Q: The target is a RelE/ParE family toxin of a type II toxin-antitoxin system, from unclassified Candidatus Altiarchaeales.

Target sequence: MFTIIPGPGAKKFLKNLNKKIRERILNKIRGLSENPRPIGSIKVVGEKDTYRIRIGDYRVLYEIYYDREIILVAKIDRRDRIYG

Starting nanobody, numbered sequentially: QVQLQESGGGLVQPGGSLRLSCTASESLWNLYAMGWYRQISGKERELVARIKWASGDTDYSDSVKGRFTITRDNTKNTVYLQMNSLKRGDTAVYYCNAQISEKSGKEDIWGQGTQVTVSS

The predicted pose of the binder on its target:
Amino acid sequence: MFTIIPGPGAKKFLKNLNKKIRERILNKIRGLSENPRPIGSIKVVGEKDTYRIRIGDYRVLYEIYYDREIILVAKIDRRDRIYG
Amino acid sequence: QVQLQESGGGLVQPGGSLRLSCTASESLWNLYAMGWYRQISGKERELVARIKWASGDTDYSDSVKGRFTITRDNTKNTVYLQMNSLKRGDTAVYYCNAQISEKSGKEDIWGQGTQVTVSS
Repeated sequence: MFTIIPGPGAKKFLKNLNKKIRERILNKIRGLSENPRPIGSIKVVGEKDTYRIRIGDYRVLYEIYYDREIILVAKIDRRDRIYG
Repeated sequence: QVQLQESGGGLVQPGGSLRLSCTASESLWNLYAMGWYRQISGKERELVARIKWASGDTDYSDSVKGRFTITRDNTKNTVYLQMNSLKRGDTAVYYCNAQISEKSGKEDIWGQGTQVTVSS
């Protein structure tokens, strides 16, 4: 079972969201503890043990440290930012 | 420190209903499950109902299946136990529990307990 550790940027991003959206994203992140590569997770090319999952319009970037049994949630953003 | 705030206990006649609620003081990144245990006088604390927070999967003791229903509200950090068709054997102190995942496994956070008494 992996320990979920929020990176400071991811933590700030979630704190600024509507509570309903924030809890929906956070609950998907919690599922990584038992299943670090769920159906729909995509490996990030060129990065060691780094993956991305989508929740609605949002994306979560995370890194798996197998030897320490931790998952670092590195970044969360909104996928529909085209000009921002 | 995360605290669990429980409510909903009391005195009820056999066949009656009660609804317990339990709210965690904050949203936890590493929350695994929430649920209810009970302690019947003179016995060990036993599982009543549990819900895994990420999946919504539920687990019930055989003695309460079909009578008790556990549900959750993610946005309120709250778990509910609907207790129907209560029997005298359901008299106990009911403890809210939250399980969090830590490096060494799961850890338990306990509420203070609420008395449920089924008596005519």

A: Every structure and effect here is predicted, and none rests on measured binding.

Q: Does the variant with L to T at binder position 31 outperform the starting design?

A: No, it is predicted to underperform badly. L31, in CDR1, only grazes the target's R30, and with threonine the binder has no reliable placement. So slight a contact does not explain the loss.

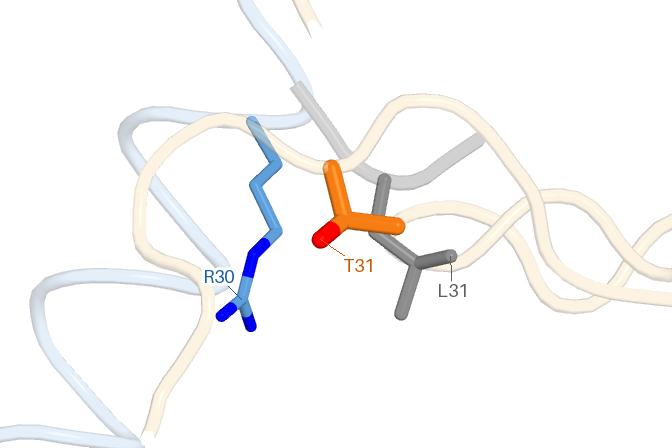
L to T at position 31 beside target R30, with the old side chain gray, the new one orange and target residues blue. These views use one predicted model apiece and draw its polar contacts as dashes; only those that persist from model to model count as bonds in the text.

Q: What consequence do L to Y at 28, L to D at 31 and A to G at 54 together have?

A: Predicted binding becomes far weaker. The backbone of L28, in CDR1, hydrogen-bonds to target R30. A54, in CDR2, rests against R30 and bonds through its backbone to target N27. The variant docks uncertainly, and no single swap can be blamed.

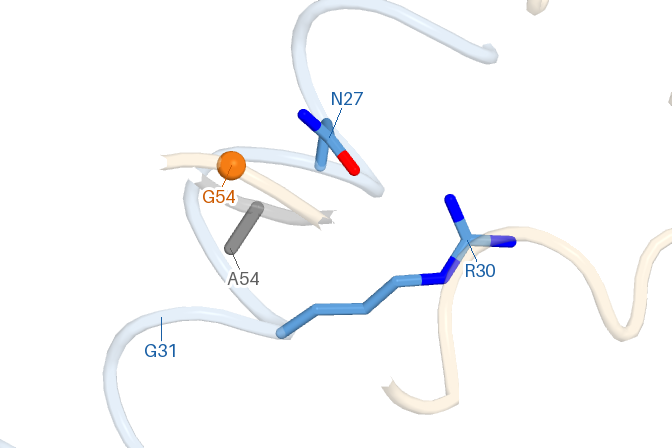
A to G at 54, laid onto the earlier pose, with target N27, R30 and G31.

Q: If Y to S at 32 were the only difference, would binding remain the same?

A: No, it is expected to decrease. Y32, in CDR1, lies against target M1 and E34 and hydrogen-bonds to E34. Serine keeps a hydroxyl but probably lacks the reach, and no clear pose emerges.

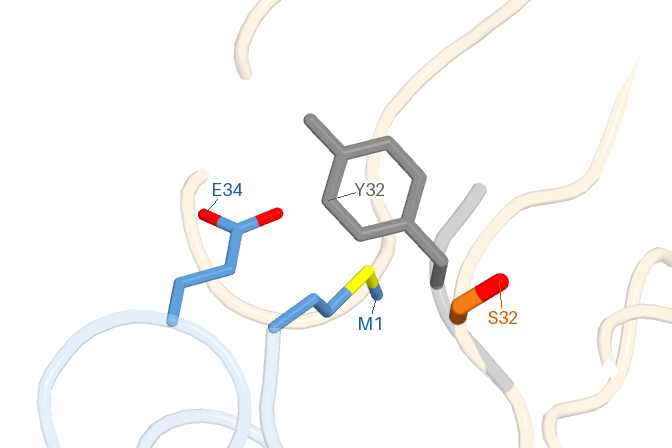
Y to S at 32, with target M1 and E34.

Q: Is L to Y at 28 with Y to F at 32 predicted to strengthen or weaken binding?

A: To weaken it, leaving the pose in doubt. Phenylalanine keeps the ring but lacks the hydroxyl that bonds to target E34. That may matter, but so may the added bulk near target R30.

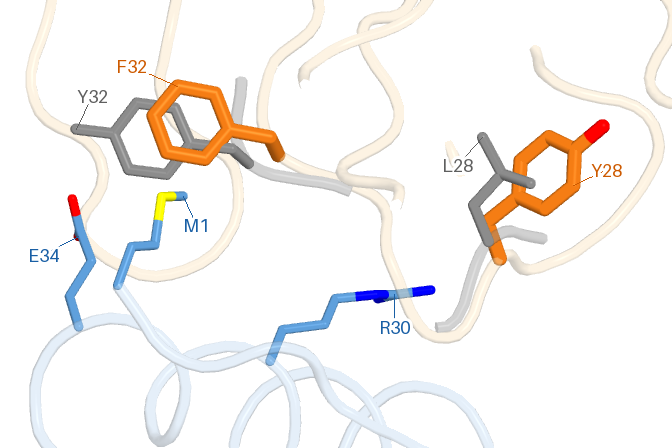
Y to F at 32 and L to Y at 28, with target M1, R30 and E34.

Q: Does binding get worse or better with S to V at 101?

A: Better, in the prediction, and this becomes the best design so far. Both side chains touch target M1 from CDR3, but nonpolar valine plausibly suits methionine better. Meanwhile, the binder's framework residue T75 trades its backbone hydrogen bond to target K19 for a simple contact.

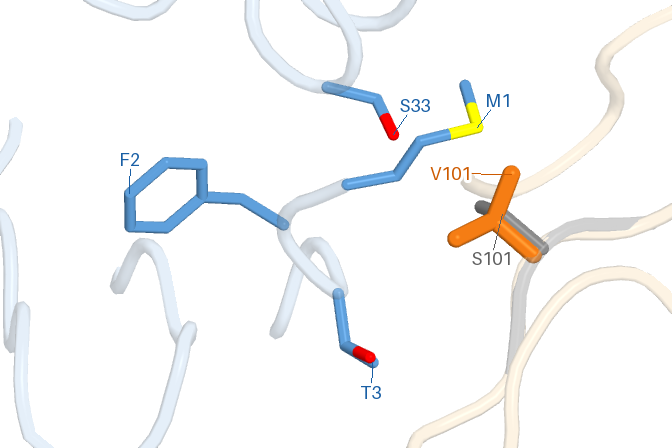
S to V at 101, with target M1, F2, T3 and S33.

Q: In what direction, if any, would L to G at 28 with Y to M at 32 move binding?

A: Sharply downward in the model, with no settled pose. Methionine cannot reproduce tyrosine's hydrogen bond to target E34, and glycine may loosen the backbone that holds target R30. Their effects cannot be separated.

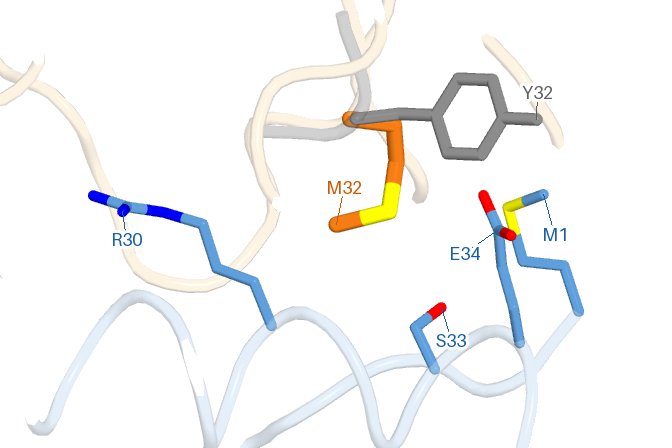
Y to M at 32, with target M1, R30, S33 and E34.

Q: Does A to Y at 54 outperform the best design so far?

A: No, it is predicted to fall far short. Alanine sits against the target helix bearing N27 and R30, while the tyrosine variant finds no dependable fit. There may be no room for a ring.

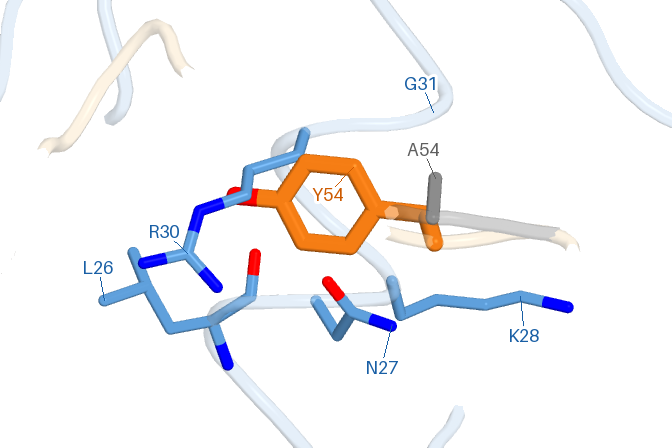
A to Y at 54, laid onto the earlier pose, with target N27, R30 and G31.

Q: What consequence do W to I at 29 and W to E at 53 have?

A: Computed binding becomes much weaker. W29, in CDR1, nestles among the target's nonpolar P6, L14, L26, I29 and V73. W53, in CDR2, leans on target R30 and bonds through its backbone to N27. Without both rings, docking is uncertain, even though glutamate could in principle pair with arginine. Either swap could be responsible.

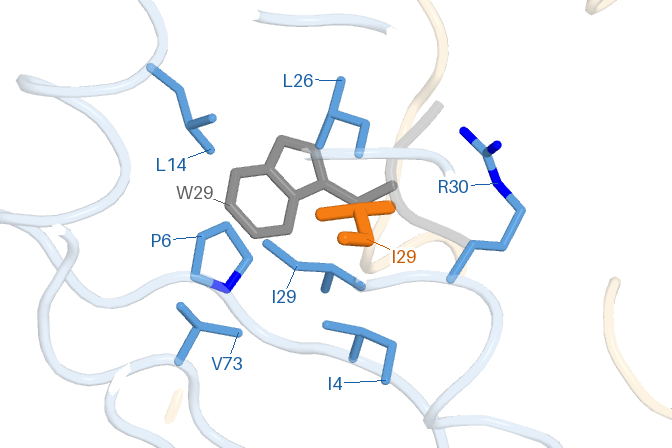
W to I at 29, with target P6, L14, L26, I29 and V73.

Q: If L to T at 28 were the only difference, would binding remain the same?

A: No, it is predicted to increase, so T28 joins V101 in the best design so far. The backbone hydrogen bond to target R30 persists, and the binder's T75 regains its bond to target K19. Threonine shows no new contact of its own, so any benefit may come from how the loop sits.

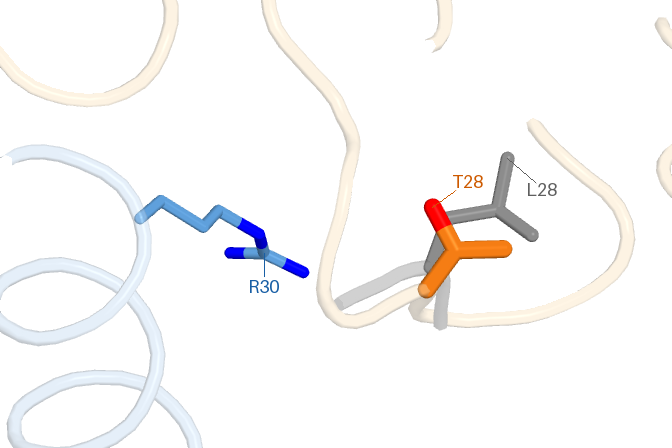
L to T at 28, with target R30.

Q: Is N to F at 30 predicted to strengthen or weaken binding?

A: To weaken it greatly. The binder's N30, in CDR1, touches I4 on a target strand and hydrogen-bonds to its backbone. A phenylalanine side chain cannot make that bond, which may be why the pose becomes unreliable.

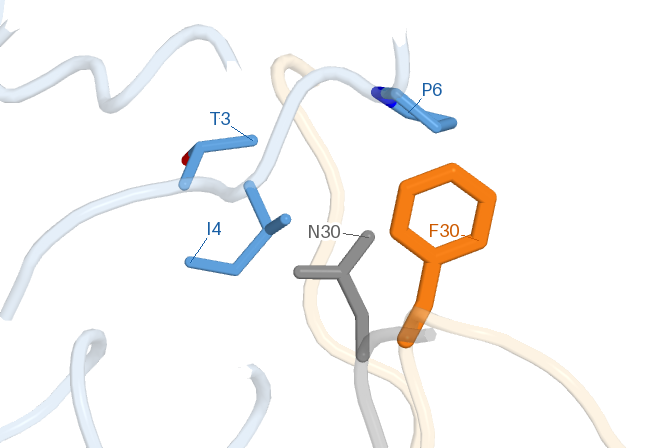
N to F at 30, with target T3, I4 and P6.

Q: Does binding get worse or better with T to D at 28 and N to I at 30?

A: Much worse, the prediction says, with no trustworthy pose. Isoleucine also cannot supply the bond to target I4. Aspartate might seem suited to target R30, but position 28 holds it through the backbone. Neither swap is isolated here.

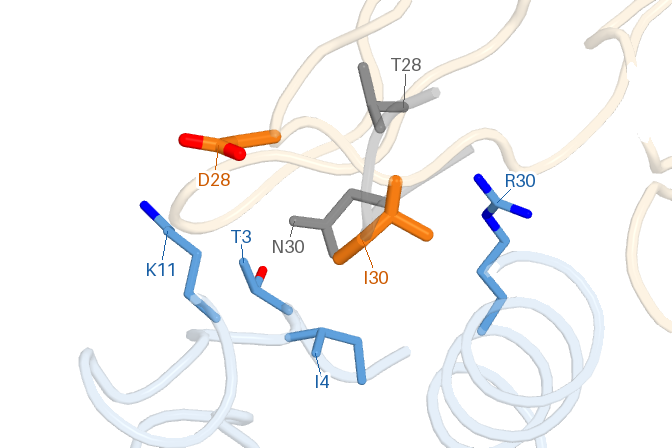
N to I at 30 and T to D at 28, laid onto the earlier pose, with target I4 and R30.

Q: In what direction, if any, would W to V at 29 move binding?

A: Steeply downward, as modelled. In the best design so far, this tryptophan contacts target P6, A10, K11, L14, L26, I29 and V73. Valine is also hydrophobic but probably too small to fill that pocket, and the binder loses its defined position.

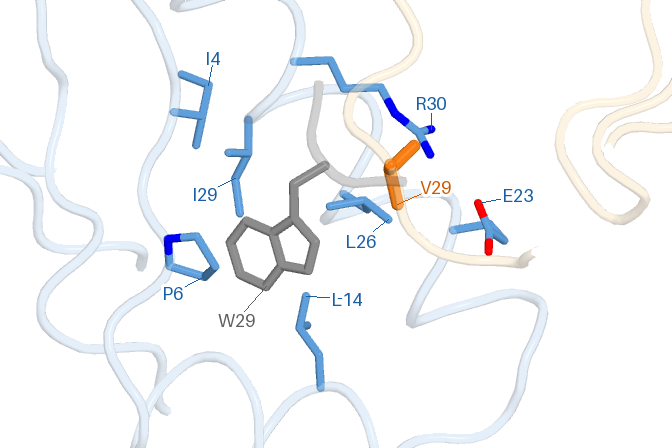
W to V at 29, laid onto the earlier pose, with target P6, L14, L26 and I29.

Q: Does S to G at 104 with G to R at 105 outperform the best design so far?

A: Yes, in the prediction, and both swaps are kept. Neither old CDR3 residue touches the target consistently, nor does R105, but the backbone of G104 hydrogen-bonds to target T3. The binder's V101 now contacts T3 too, while its E102 loses a backbone bond there. The loop seems to resettle, though neither swap can take sole credit.

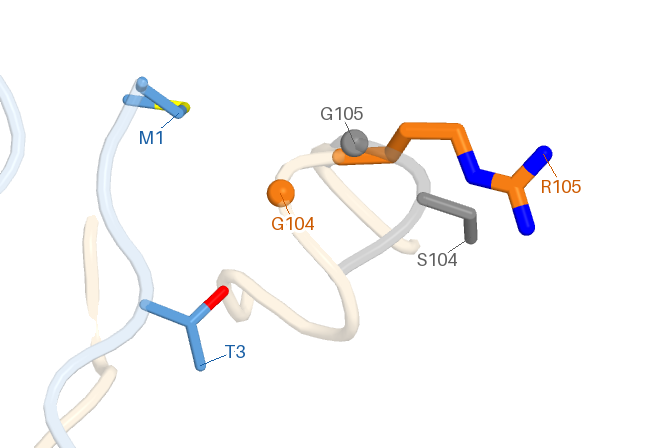
S to G at 104 and G to R at 105, with the old binder laid onto the new pose beside target M1 and T3.

Q: What consequence do K to Q at 103, K to P at 106 and D to N at 108 have?

A: Predicted binding becomes stronger, and all three CDR3 swaps carry forward. Q103 keeps the backbone bond to target T3, P106 keeps the contact with target M1, and position 108 still has no steady partner. The binder's G104 gains a backbone-to-backbone hydrogen bond with M1. Proline might stiffen the loop helpfully, but its share is unknown.

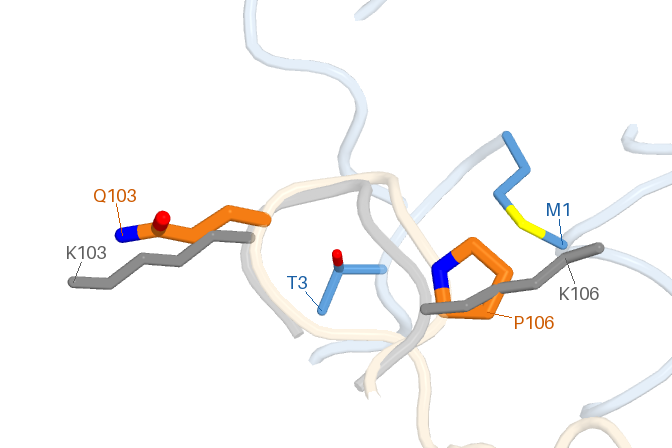
K to Q at 103 and K to P at 106, with target M1 and T3.

Q: If N to S at 30 were the only difference, would binding remain the same?

A: No, it is expected to drop considerably. Serine only brushes target I4 and loses the hydrogen bond, and the binder's V101 loses contact with target T3. Polarity alone seems insufficient without asparagine's reach.

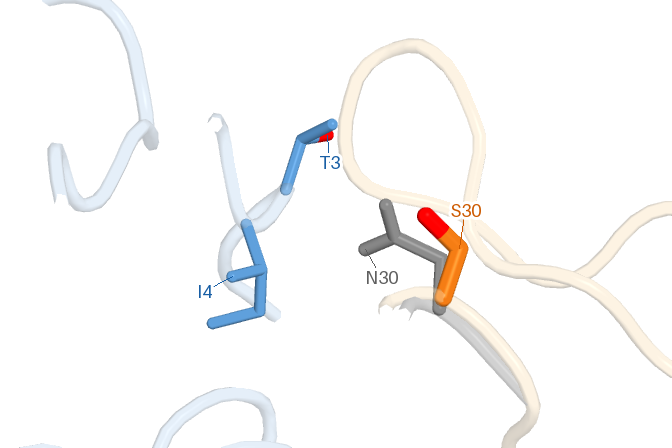
N to S at 30, with target T3 and I4.

Q: Is Q to N at 103 predicted to strengthen or weaken binding?

A: Neither; it stays about the same, and Q103 remains. Both residues bond to target T3 through their backbone, which probably explains why a shorter side chain matters little.

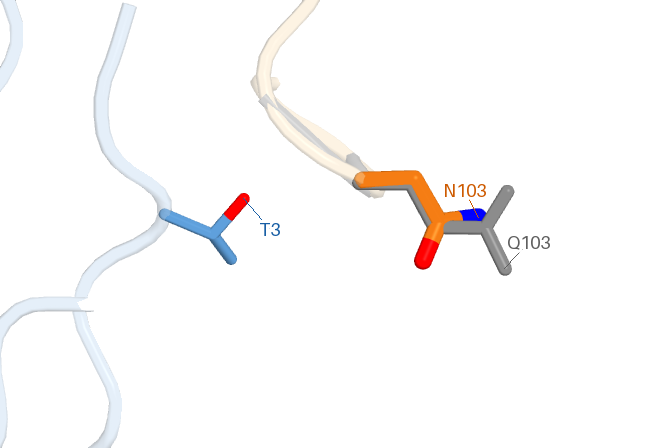
Q to N at 103, with target T3.

Q: Does binding get worse or better with A to R at 54?

A: Far worse, by prediction. Alanine's close fit at target N27 and R30 gives way to an uncertain pose. As with tyrosine, crowding is a likely cause, and arginine also brings positive charge near R30.

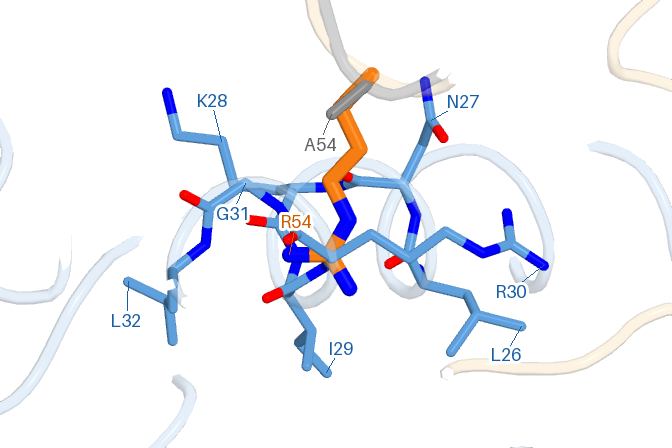
A to R at 54, laid onto the earlier pose, with target N27, K28, R30 and G31.

Q: In what direction, if any, would G to K at 104 move binding?

A: Strongly downward in the model. Lysine keeps the backbone bonds to target M1 and T3 and even touches target E69, while the binder's V101 loses contact with T3. These changes hardly explain so large a loss; perhaps the loop needs glycine's conformational freedom.

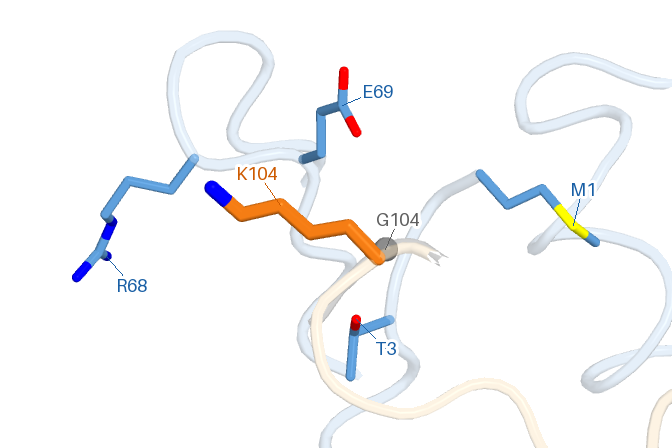
G to K at 104, with target M1, T3, R68 and E69.

Q: Which design is best overall?

A: The one carrying T28, V101, Q103, G104, R105, P106 and N108. It is predicted to bind far better than the start, with a confidently modelled interface.

Its sequence: QVQLQESGGGLVQPGGSLRLSCTASESTWNLYAMGWYRQISGKERELVARIKWASGDTDYSDSVKGRFTITRDNTKNTVYLQMNSLKRGDTAVYYCNAQIVEQGRPENIWGQGTQVTVSS

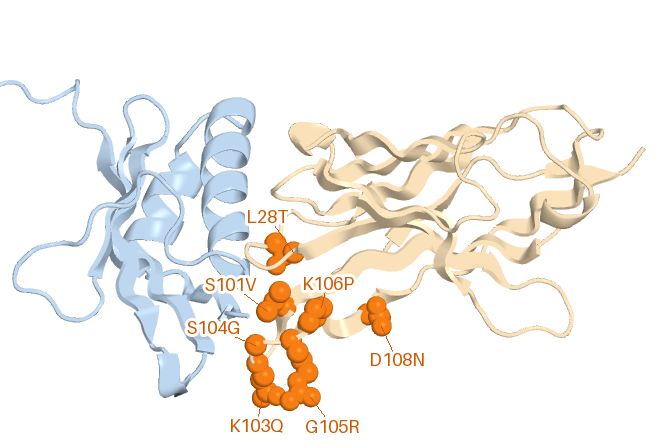
The final complex, with the target pale blue, the binder pale orange and side chains that differ from the start as orange spheres.

Q: What does this target want from a binder?

A: The predictions favor a large aromatic, W29, in the target's hydrophobic pocket, the amide of N30 at the target's I4 backbone, and Y32 reaching target M1 and E34. Around target N27 and R30, they favor T28, L31 and a small A54, alongside W53. Never swapped, the binder's S27 hydrogen-bonds to target E23 and R30, and its K52 forms a salt bridge with E34.

At target M1 and T3, they favor nonpolar V101 and a CDR3 that offers backbone hydrogen bonds, with glycine at 104, either glutamine or asparagine at 103, and P106 accommodated against M1. They disfavor shrinking binder residues 29 or 32, replacing the amide at 30, putting threonine at 31, and adding bulk at 54 or 104.